A histidine on one strand of the HicB-like antitoxin, a protein domain from a bacterial toxin-antitoxin system, marks the site studied here. The site spans strands, loops and a glutamate-rich helical stretch, and the binder is a nanobody. The structures are models, and each verdict of stronger, weaker or unchanged binding comes from computation, not measurement.

Target sequence: MGRRSLTVKKIRKTRRFTVVLERDEDGSYVASIPALAGCHTQGRSVDQAMRRIREAAELWLEVHRERRGGSLPTFDLVGVQQLDLPA

Starting nanobody: QVQLQESGGGLVQPGGSLRLSCAASGSISDFQQLGWYRQPPGKQREWVATIIQNGRTFYADSVKGRFAISRDNAKNTVYLQMNDLKPEDTAVYYCNAMSRRSNSWGQGTQVTVSS

Structure prediction before any mutation:
Amino acid sequence: MGRRSLTVKKIRKTRRFTVVLERDEDGSYVASIPALAGCHTQGRSVDQAMRRIREAAELWLEVHRERRGGSLPTFDLVGVQQLDLPA
Amino acid sequence: QVQLQESGGGLVQPGGSLRLSCAASGSISDFQQLGWYRQPPGKQREWVATIIQNGRTFYADSVKGRFAISRDNAKNTVYLQMNDLKPEDTAVYYCNAMSRRSNSWGQGTQVTVSS
Repeated sequence: MGRRSLTVKKIRKTRRFTVVLERDEDGSYVASIPALAGCHTQGRSVDQAMRRIREAAELWLEVHRERRGGSLPTFDLVGVQQLDLPA
Repeated sequence: QVQLQESGGGLVQPGGSLRLSCAASGSISDFQQLGWYRQPPGKQREWVATIIQNGRTFYADSVKGRFAISRDNAKNTVYLQMNDLKPEDTAVYYCNAMSRRSNSWGQGTQVTVSS
């Protein structure tokens, strides 16, 4: 059975990164990308923090291109849990 | 684009301390993050520490508890206090400043920890 492909938009390589978003004690939002060491930012709102972490990640990838050796670790997000412990 | 210049590197014995400085040619208060990276001999440059605009700090696991990043906005300077130095901390240390419109690197300062 042959695949029917008449006109296909060029597929670009897209990488998925997990963003961890936390609210700091001062009410600001801190965003991090664990797979991109050193990729952290903050914003006054969730929307601002998400825009800024995208910008930081894009710059991170441009600056560290040679350092990746052609690949980044790939993980599929399974879940995020919070653990309550006595202090 | 802000120019960055590191200083304070040198030769130190294991267990010793150094304080690195990174002088910026302009204001550092508006950068989304300021950081330190290092390149050990024969290895790729790796992240060490970051300070973001609200002052929160982040560290690589290998240096957590021994290194402290800070800044002085009035002097446009970023610092890395390095305590309990180990031979594996031997590297060229680079300062980095990132914003939406620019990404600046210093030229590096050598830290050598000899046993």

Numbering is sequential along each chain and follows no antibody scheme. Initially, the nanobody's CDR2 lies across the target's strands around His40, CDR1 reaches His40 and Glu55, and CDR3 and the framework meet Val63. Each mutant is made from, and compared with, the best design so far, called the parent.

## Mutant 1

Changing phenylalanine 58 to leucine in CDR2 gives a large predicted loss in affinity. The parent's ring rests against the target's Val30 and His40, whereas the mutant cannot be placed reliably. A smaller, branched side chain probably covers this patch less well.

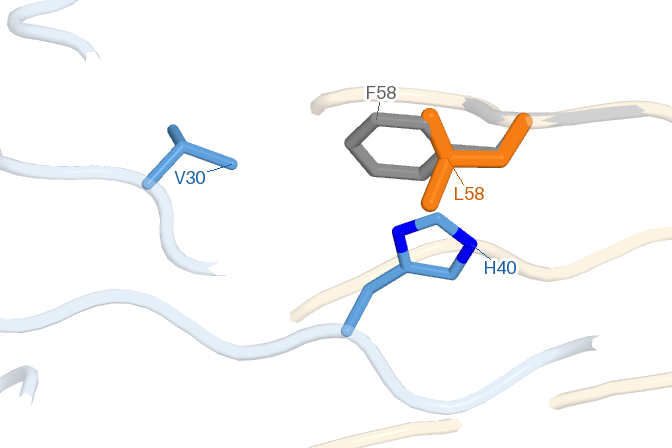
Phenylalanine 58 to leucine is overlaid on the parent's pose beside Val30 and His40, with the old side chain gray, the new one orange and target residues blue. Only one of the repeated predictions is pictured each time, with dashes for its possible hydrogen bonds; the text goes by what most predictions agree on, which may be fewer bonds.

## Mutant 2

Relative to the parent, isoleucine 52 to arginine in CDR2 is predicted to strongly disfavor complex formation. Isoleucine nestles against the target's Val30, His40 and Thr41, and with arginine the binding mode is uncertain. A long, charged side chain plausibly fits poorly in a spot suited to a compact hydrophobic one.

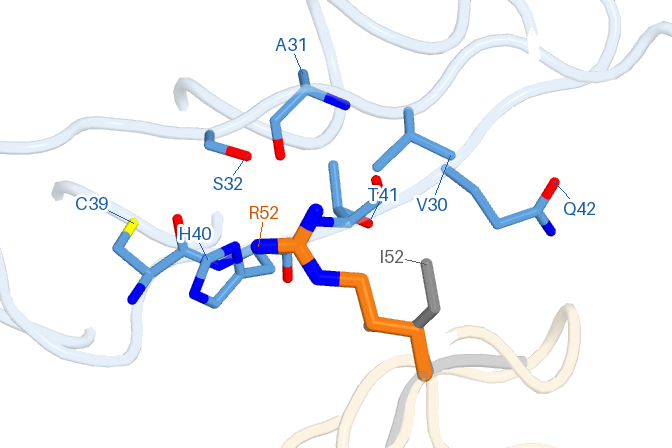
Isoleucine 52 to arginine is overlaid on the parent's pose near the target's Val30, His40, Thr41 and Gln42.

## Mutant 3

Together, isoleucine 52 to leucine and phenylalanine 58 to leucine confer diminished binding in the model. Both original residues touch the target's Val30 and His40, and the mutant has no dependable pose. Losing the ring could account for the decline, although the contacts do not explain why it is milder than in mutant 1.

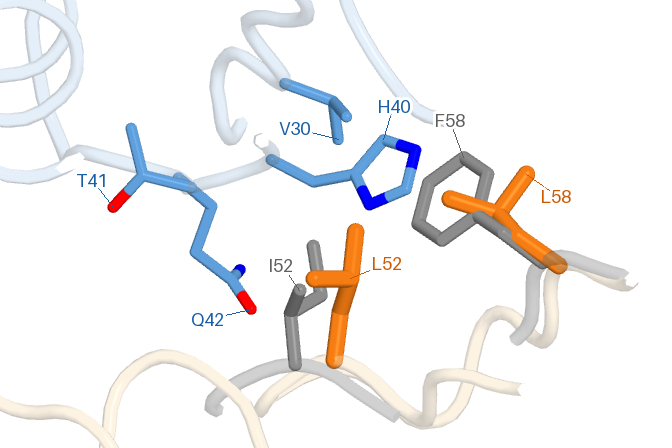
Isoleucine 52 to leucine and phenylalanine 58 to leucine are shown with the target's Val30, His40, Thr41 and Gln42.

## Mutant 4

For this binder, asparagine 103 to glutamine in CDR3 is predicted to help binding. Asparagine touches the target's helical Val63, while glutamine lies against Leu59 and hydrogen-bonds to its backbone. The extra methylene probably gives the amide the reach it needs. This mutant becomes the parent.

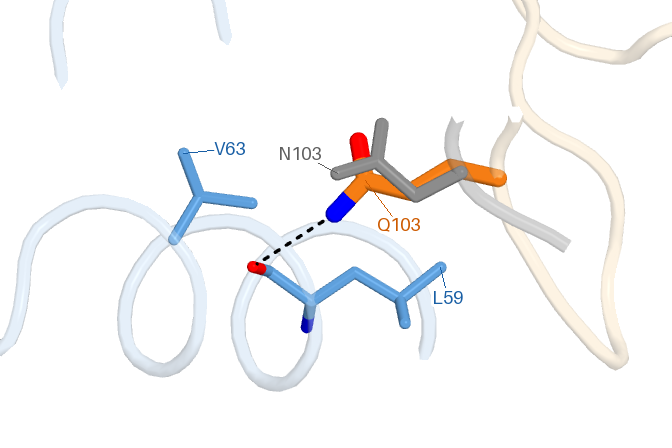
Asparagine 103 to glutamine is shown with the target's Leu59 and Val63.

## Mutant 5

The edit glutamine 32 to tyrosine in CDR1 yields a computed drop in affinity. Tyrosine retains contact with the target's Arg52 and a hydrogen bond to Glu55, and also reaches Thr41. CDR2 contacts shift, however, and the binder's Asn54 loses its hydrogen bond to the target's Ser28. The bulky ring may disturb the neighboring loop, and the edit is dropped.

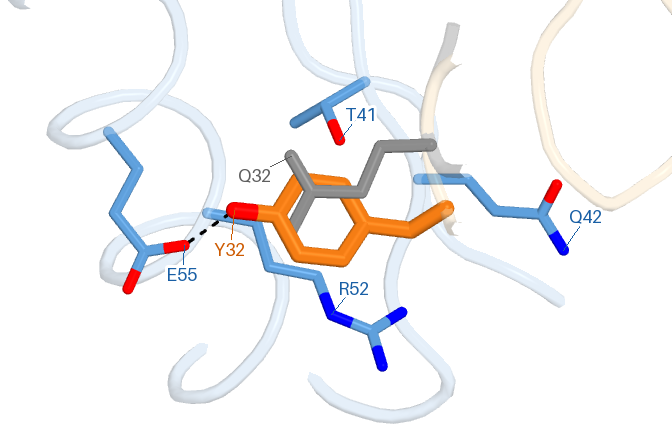
Glutamine 32 to tyrosine is shown with the target's Thr41, Gln42, Arg52 and Glu55.

## Mutant 6

In CDR2, threonine 50 to asparagine with arginine 56 to asparagine leaves predicted complex formation essentially unaffected. Both original residues only graze the target. Asn50 now hydrogen-bonds to the target's Gly38 backbone and His40, and Asn56 to its Asp24, but the binder's Asn54 loses its bond to Ser28. The new bonds may merely repay that loss and the cost of shedding water. The parent is retained.

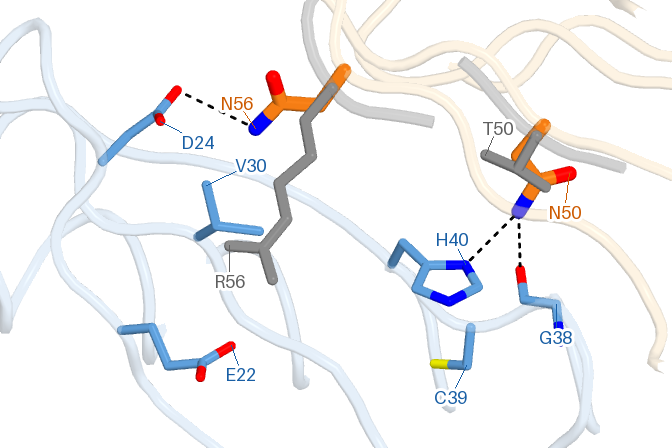
Threonine 50 to asparagine and arginine 56 to asparagine are shown with the target's Glu22, Asp24, Val30, Gly38 and His40.

## Mutant 7

Judged against the parent, glutamine 53 to arginine in CDR2 with glutamine 103 to aspartate greatly diminishes predicted binding. The parent's Gln53 touches the target's Gln42 and its Gln103 bonds to the Leu59 backbone, but the mutant's placement is unresolved. Aspartate cannot donate that hydrogen bond and brings negative charge toward an acidic helix. It is a plausible cause, though this pair does not isolate it.

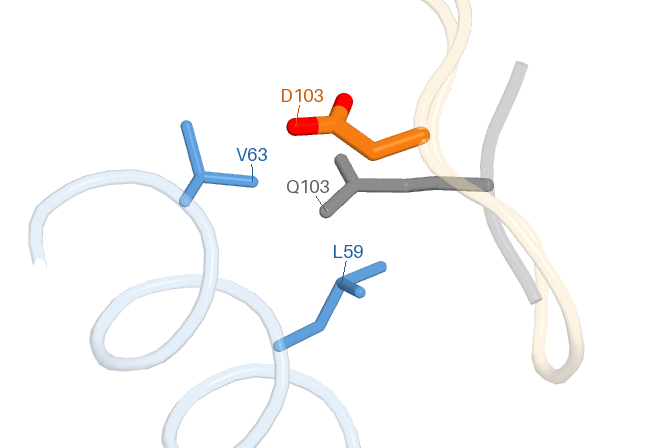
Glutamine 103 to aspartate is shown with the target's Leu59 and Val63.

## Mutant 8

Combining threonine 50 to serine with phenylalanine 58 to leucine is expected to hinder binding. Serine, like threonine, only brushes the target, and leucine still meets its His40. Elsewhere the binder loses the Gln32 bond to Glu55, the Ile52 contact with Thr41 and the Gln103 contact with Leu59, while its Arg100 approaches the like-charged target Arg52. The smaller side chains may let the nanobody settle differently.

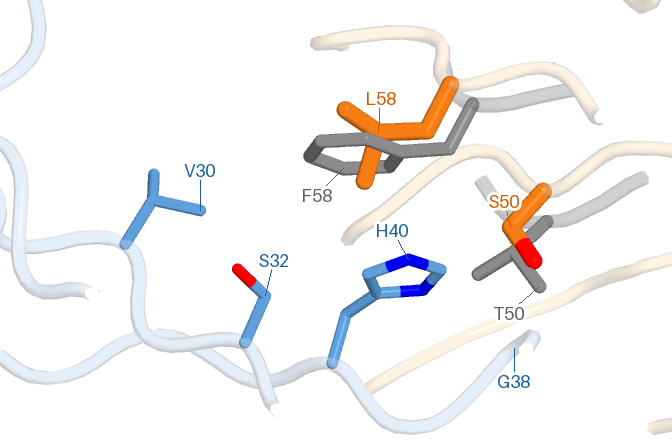
Threonine 50 to serine and phenylalanine 58 to leucine are shown with the target's Val30, Ser32, Gly38 and His40.

## Mutant 9

Changing serine 102 to methionine in CDR3 produces no appreciable change in computed affinity. Either side chain makes only glancing contact with the target's Leu59, suggesting a peripheral position. A salt bridge appears between the binder's Arg56 and the target's Asp24 without evident benefit, and the parent stands.

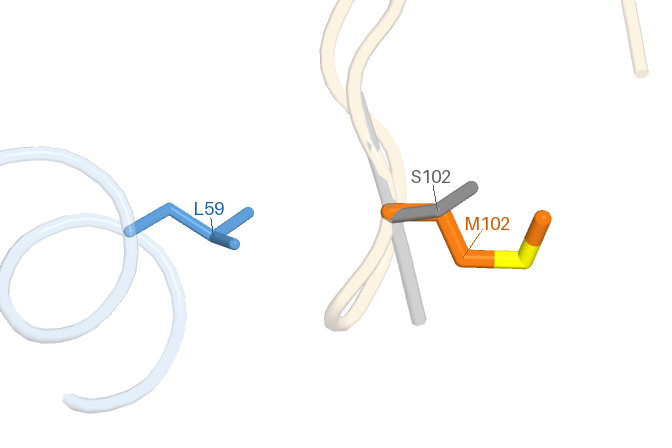
Serine 102 to methionine is shown with the target's Leu59.

## Mutant 10

Phenylalanine 58 to leucine, now alone in the Gln103 parent, is predicted to sharply disfavor the complex. The contact between the ring and the target's His40 gives way to an uncertain pose. The gain in CDR3 apparently does not make the aromatic side chain dispensable.

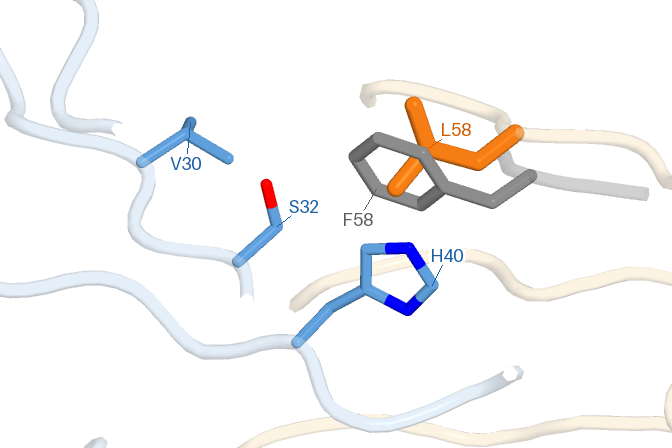
Phenylalanine 58 to leucine is shown with the target's Val30, Ser32 and His40.

## Mutant 11

Compared with the parent, glutamine 53 to tyrosine confers weaker modelled binding. Glutamine leans on the target's Gln42, but the mutant yields no trustworthy arrangement from which to read contacts. A rigid ring may adapt less readily here than a flexible chain.

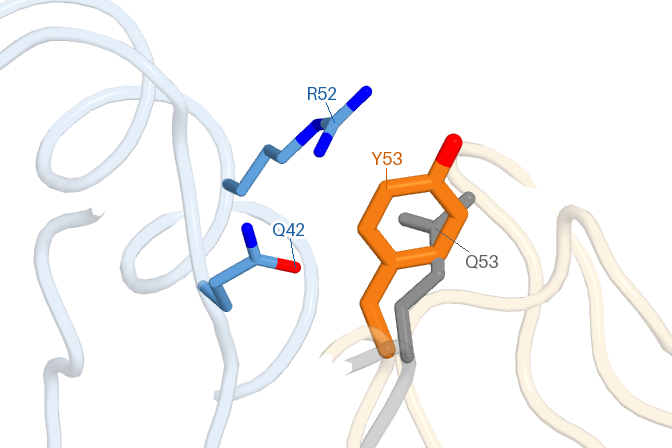
Glutamine 53 to tyrosine is shown with the target's Gln42 and Arg52.

## Mutant 12

Glutamine 32 to aspartate with methionine 98 to glutamine in CDR3 is computed to help binding. Asp32 forms a salt bridge with the target's Arg52, at the price of sitting near Glu55, formerly a hydrogen-bond partner. Gln98 keeps methionine's contact with the target's Leu59 but not with Ala56, and the binder's Gln53 gains a hydrogen bond to Gln42. The salt bridge is an attractive explanation, but neither edit is tested alone. Both are carried forward.

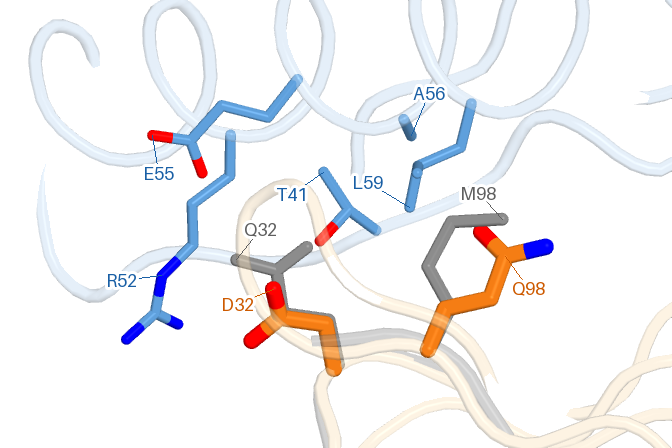
Glutamine 32 to aspartate and methionine 98 to glutamine are shown with the target's Thr41, Arg52, Glu55, Ala56 and Leu59.

## Mutant 13

The edit glutamine 103 to threonine brings a large loss in predicted affinity. Threonine touches the target's Val63 instead of Leu59, much as the original asparagine does, and the binder's Arg101 loses its salt bridge to the target's Glu58. A short side chain seems unable to hold CDR3 against this part of the helix.

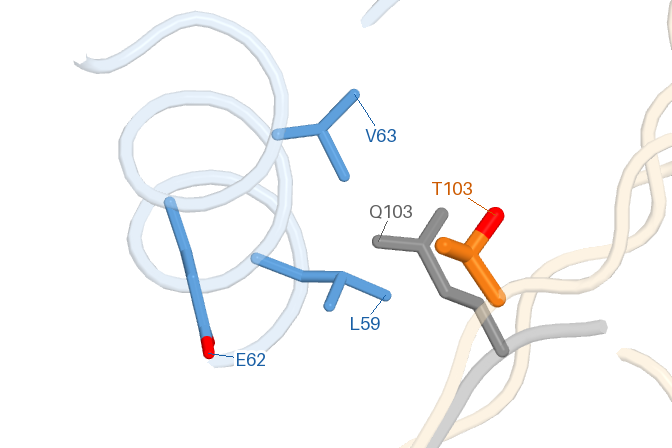
Glutamine 103 to threonine is shown with the target's Leu59, Glu62 and Val63.

## Mutant 14

Relative to the parent, glutamine 53 to histidine with phenylalanine 58 to tyrosine heavily disfavors the modelled complex. The parent's Gln53 hydrogen-bonds to the target's Gln42, and its Phe58 covers Val30 and His40. The mutant cannot be positioned with confidence, so the cause could be the ring at 53, the hydroxyl at 58, or both.

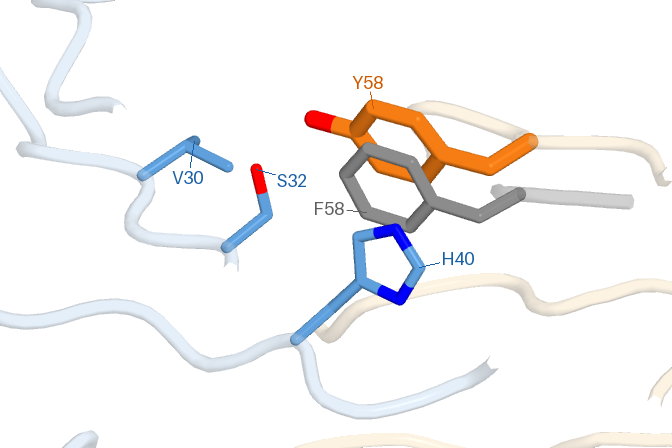
Phenylalanine 58 to tyrosine is shown with the target's Val30, Ser32 and His40.

## Mutant 15

In CDR3, arginine 100 to glycine with arginine 101 to leucine confers improved predicted binding. Position 100 only skims the target's Glu55 and Leu59, before and after. Leu101 gives up arginine's salt bridge to the target's Glu58 but lies against both Glu55 and Glu58. Leucine may suit the nonpolar stems of these glutamates, and glycine may relax the loop, although their contributions cannot be separated. Both edits enter the parent.

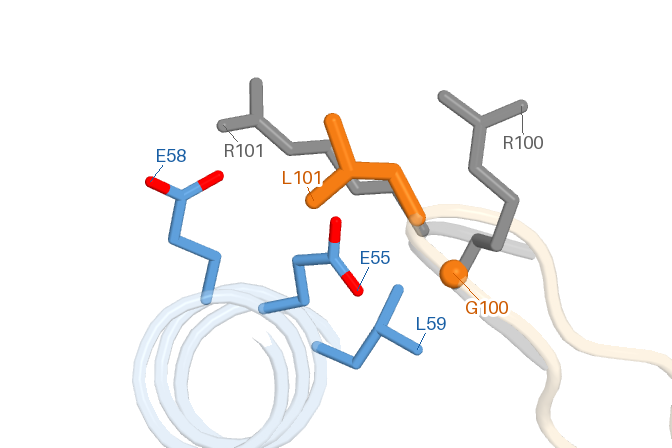
Arginine 100 to glycine and arginine 101 to leucine are shown with the target's Glu55, Glu58 and Leu59.

## Mutant 16

On its own, isoleucine 52 to leucine is roughly binding-neutral in the prediction. Leucine preserves the contacts with the target's Val30, His40 and Thr41 and adds Gln42. The position evidently tolerates either aliphatic shape, which points to Leu58 as the likelier liability in mutant 3. The parent keeps isoleucine.

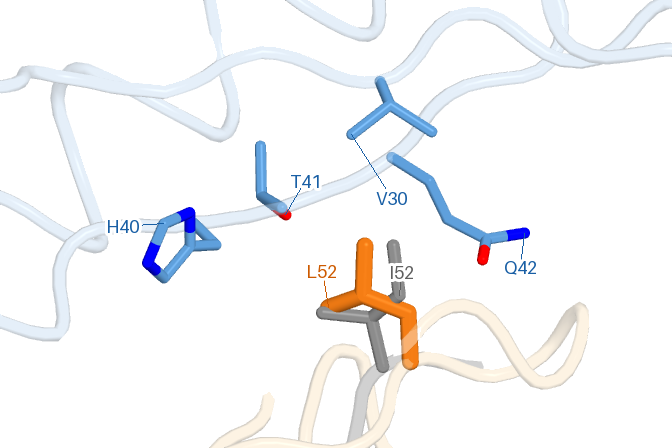
Isoleucine 52 to leucine is shown with the target's Val30, His40, Thr41 and Gln42.

## Mutant 17

Asparagine 54 to tyrosine in CDR2 with glutamine 103 to valine lowers the computed affinity. Tyr54 trades side-chain hydrogen bonds to the target's Asp24, Ser28 and Gln42 for ring contacts and a bond to Arg44. Val103 makes no persistent contact, whereas glutamine touches the target's Leu59 and hydrogen-bonds to Glu62. Either loss could explain the result, and neither edit is kept.

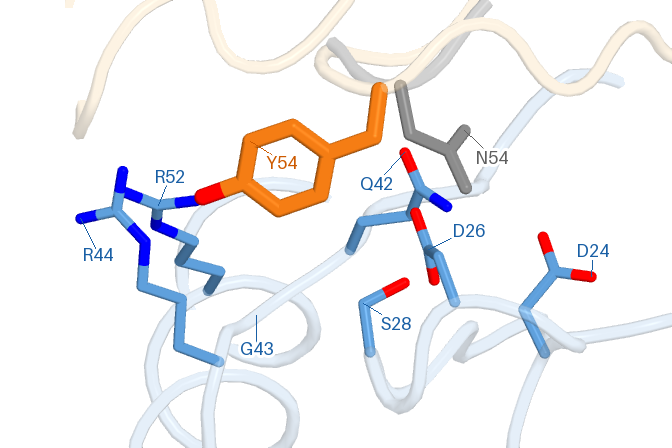
Asparagine 54 to tyrosine is shown with the target's Asp24, Asp26, Ser28, Gln42 and Arg44.

## Mutant 18

Introduced alone, glutamine 53 to arginine is predicted to favor complex formation. Arginine keeps the contact with the target's Gln42 and extends to Arg52, while the binder's Asn54 gains a hydrogen bond to the target's Asp26. The added contacts seem to outweigh the like-charge repulsion, which the binder's Asp32 may soften. This casts further suspicion on Asp103 in mutant 7, although that parent lacks Asp32. Arg53 is carried forward.

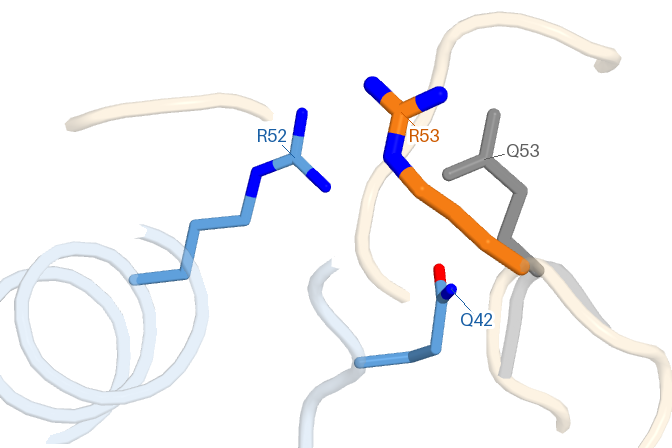
Glutamine 53 to arginine is shown with the target's Gln42 and Arg52.

## Mutant 19

Judged against this parent, glutamine 33 to histidine in CDR1 diminishes predicted binding. Glutamine hydrogen-bonds to the backbone of the target's His40, whereas histidine bonds to that of Gly38, and the framework's Tyr37 loses contact with the target's Val63. The stiffer side chain may nudge the nanobody out of position. The edit is dropped.

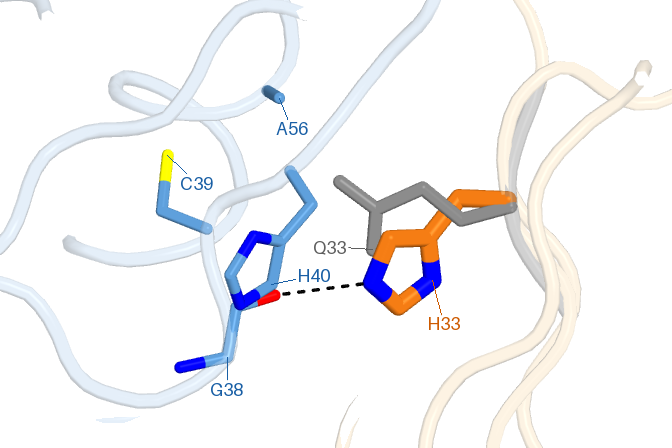
Glutamine 33 to histidine is shown with the target's Gly38, Cys39, His40 and Ala56.

## The resulting design

The best design overall is mutant 18, which carries Asp32, Arg53, Gln98, Gly100, Leu101 and Gln103. Its interface is modelled with confidence, and its predicted binding is far better than that of the starting nanobody.

Final nanobody: QVQLQESGGGLVQPGGSLRLSCAASGSISDFDQLGWYRQPPGKQREWVATIIRNGRTFYADSVKGRFAISRDNAKNTVYLQMNDLKPEDTAVYYCNAQSGLSQSWGQGTQVTVSS

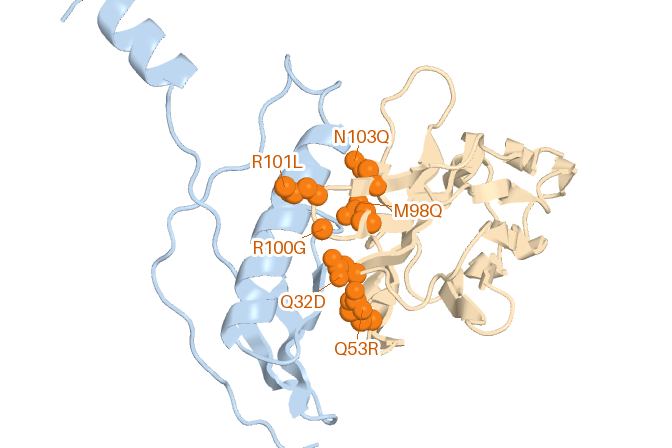
The final complex is shown with the target pale blue, the binder pale orange and the side chains that differ from the start as orange spheres.

Over the target's Val30 and His40, the predictions favor phenylalanine at binder position 58 and isoleucine or leucine at 52. They also favor glutamine at 33, bonded to the His40 backbone, and support keeping asparagine at 54 beside the target's Asp24, Asp26 and Ser28. Near the target's Arg52, the preferred combination is aspartate at 32 with a long, flexible arginine at 53.

Along the helix, the models favor glutamine at binder position 103, long and polar enough to reach the target's Leu59 and Glu62. Gln98, Gly100 and Leu101 accompany gains, but like Asp32 they are supported only as members of pairs. The unedited framework completes the interface, with Trp47 on the target's Ala37, Gly38 and His40, Tyr37 and Trp105 on Val63, and Gln44 and Arg45 at Arg67.

The predictions argue against leucine at binder position 58, arginine at 52, the rings tried at 32, 33 and 53, and shorter side chains at 103. Extra hydrogen bonds from positions 50 and 56, or extra bulk at 102, bring no expected gain.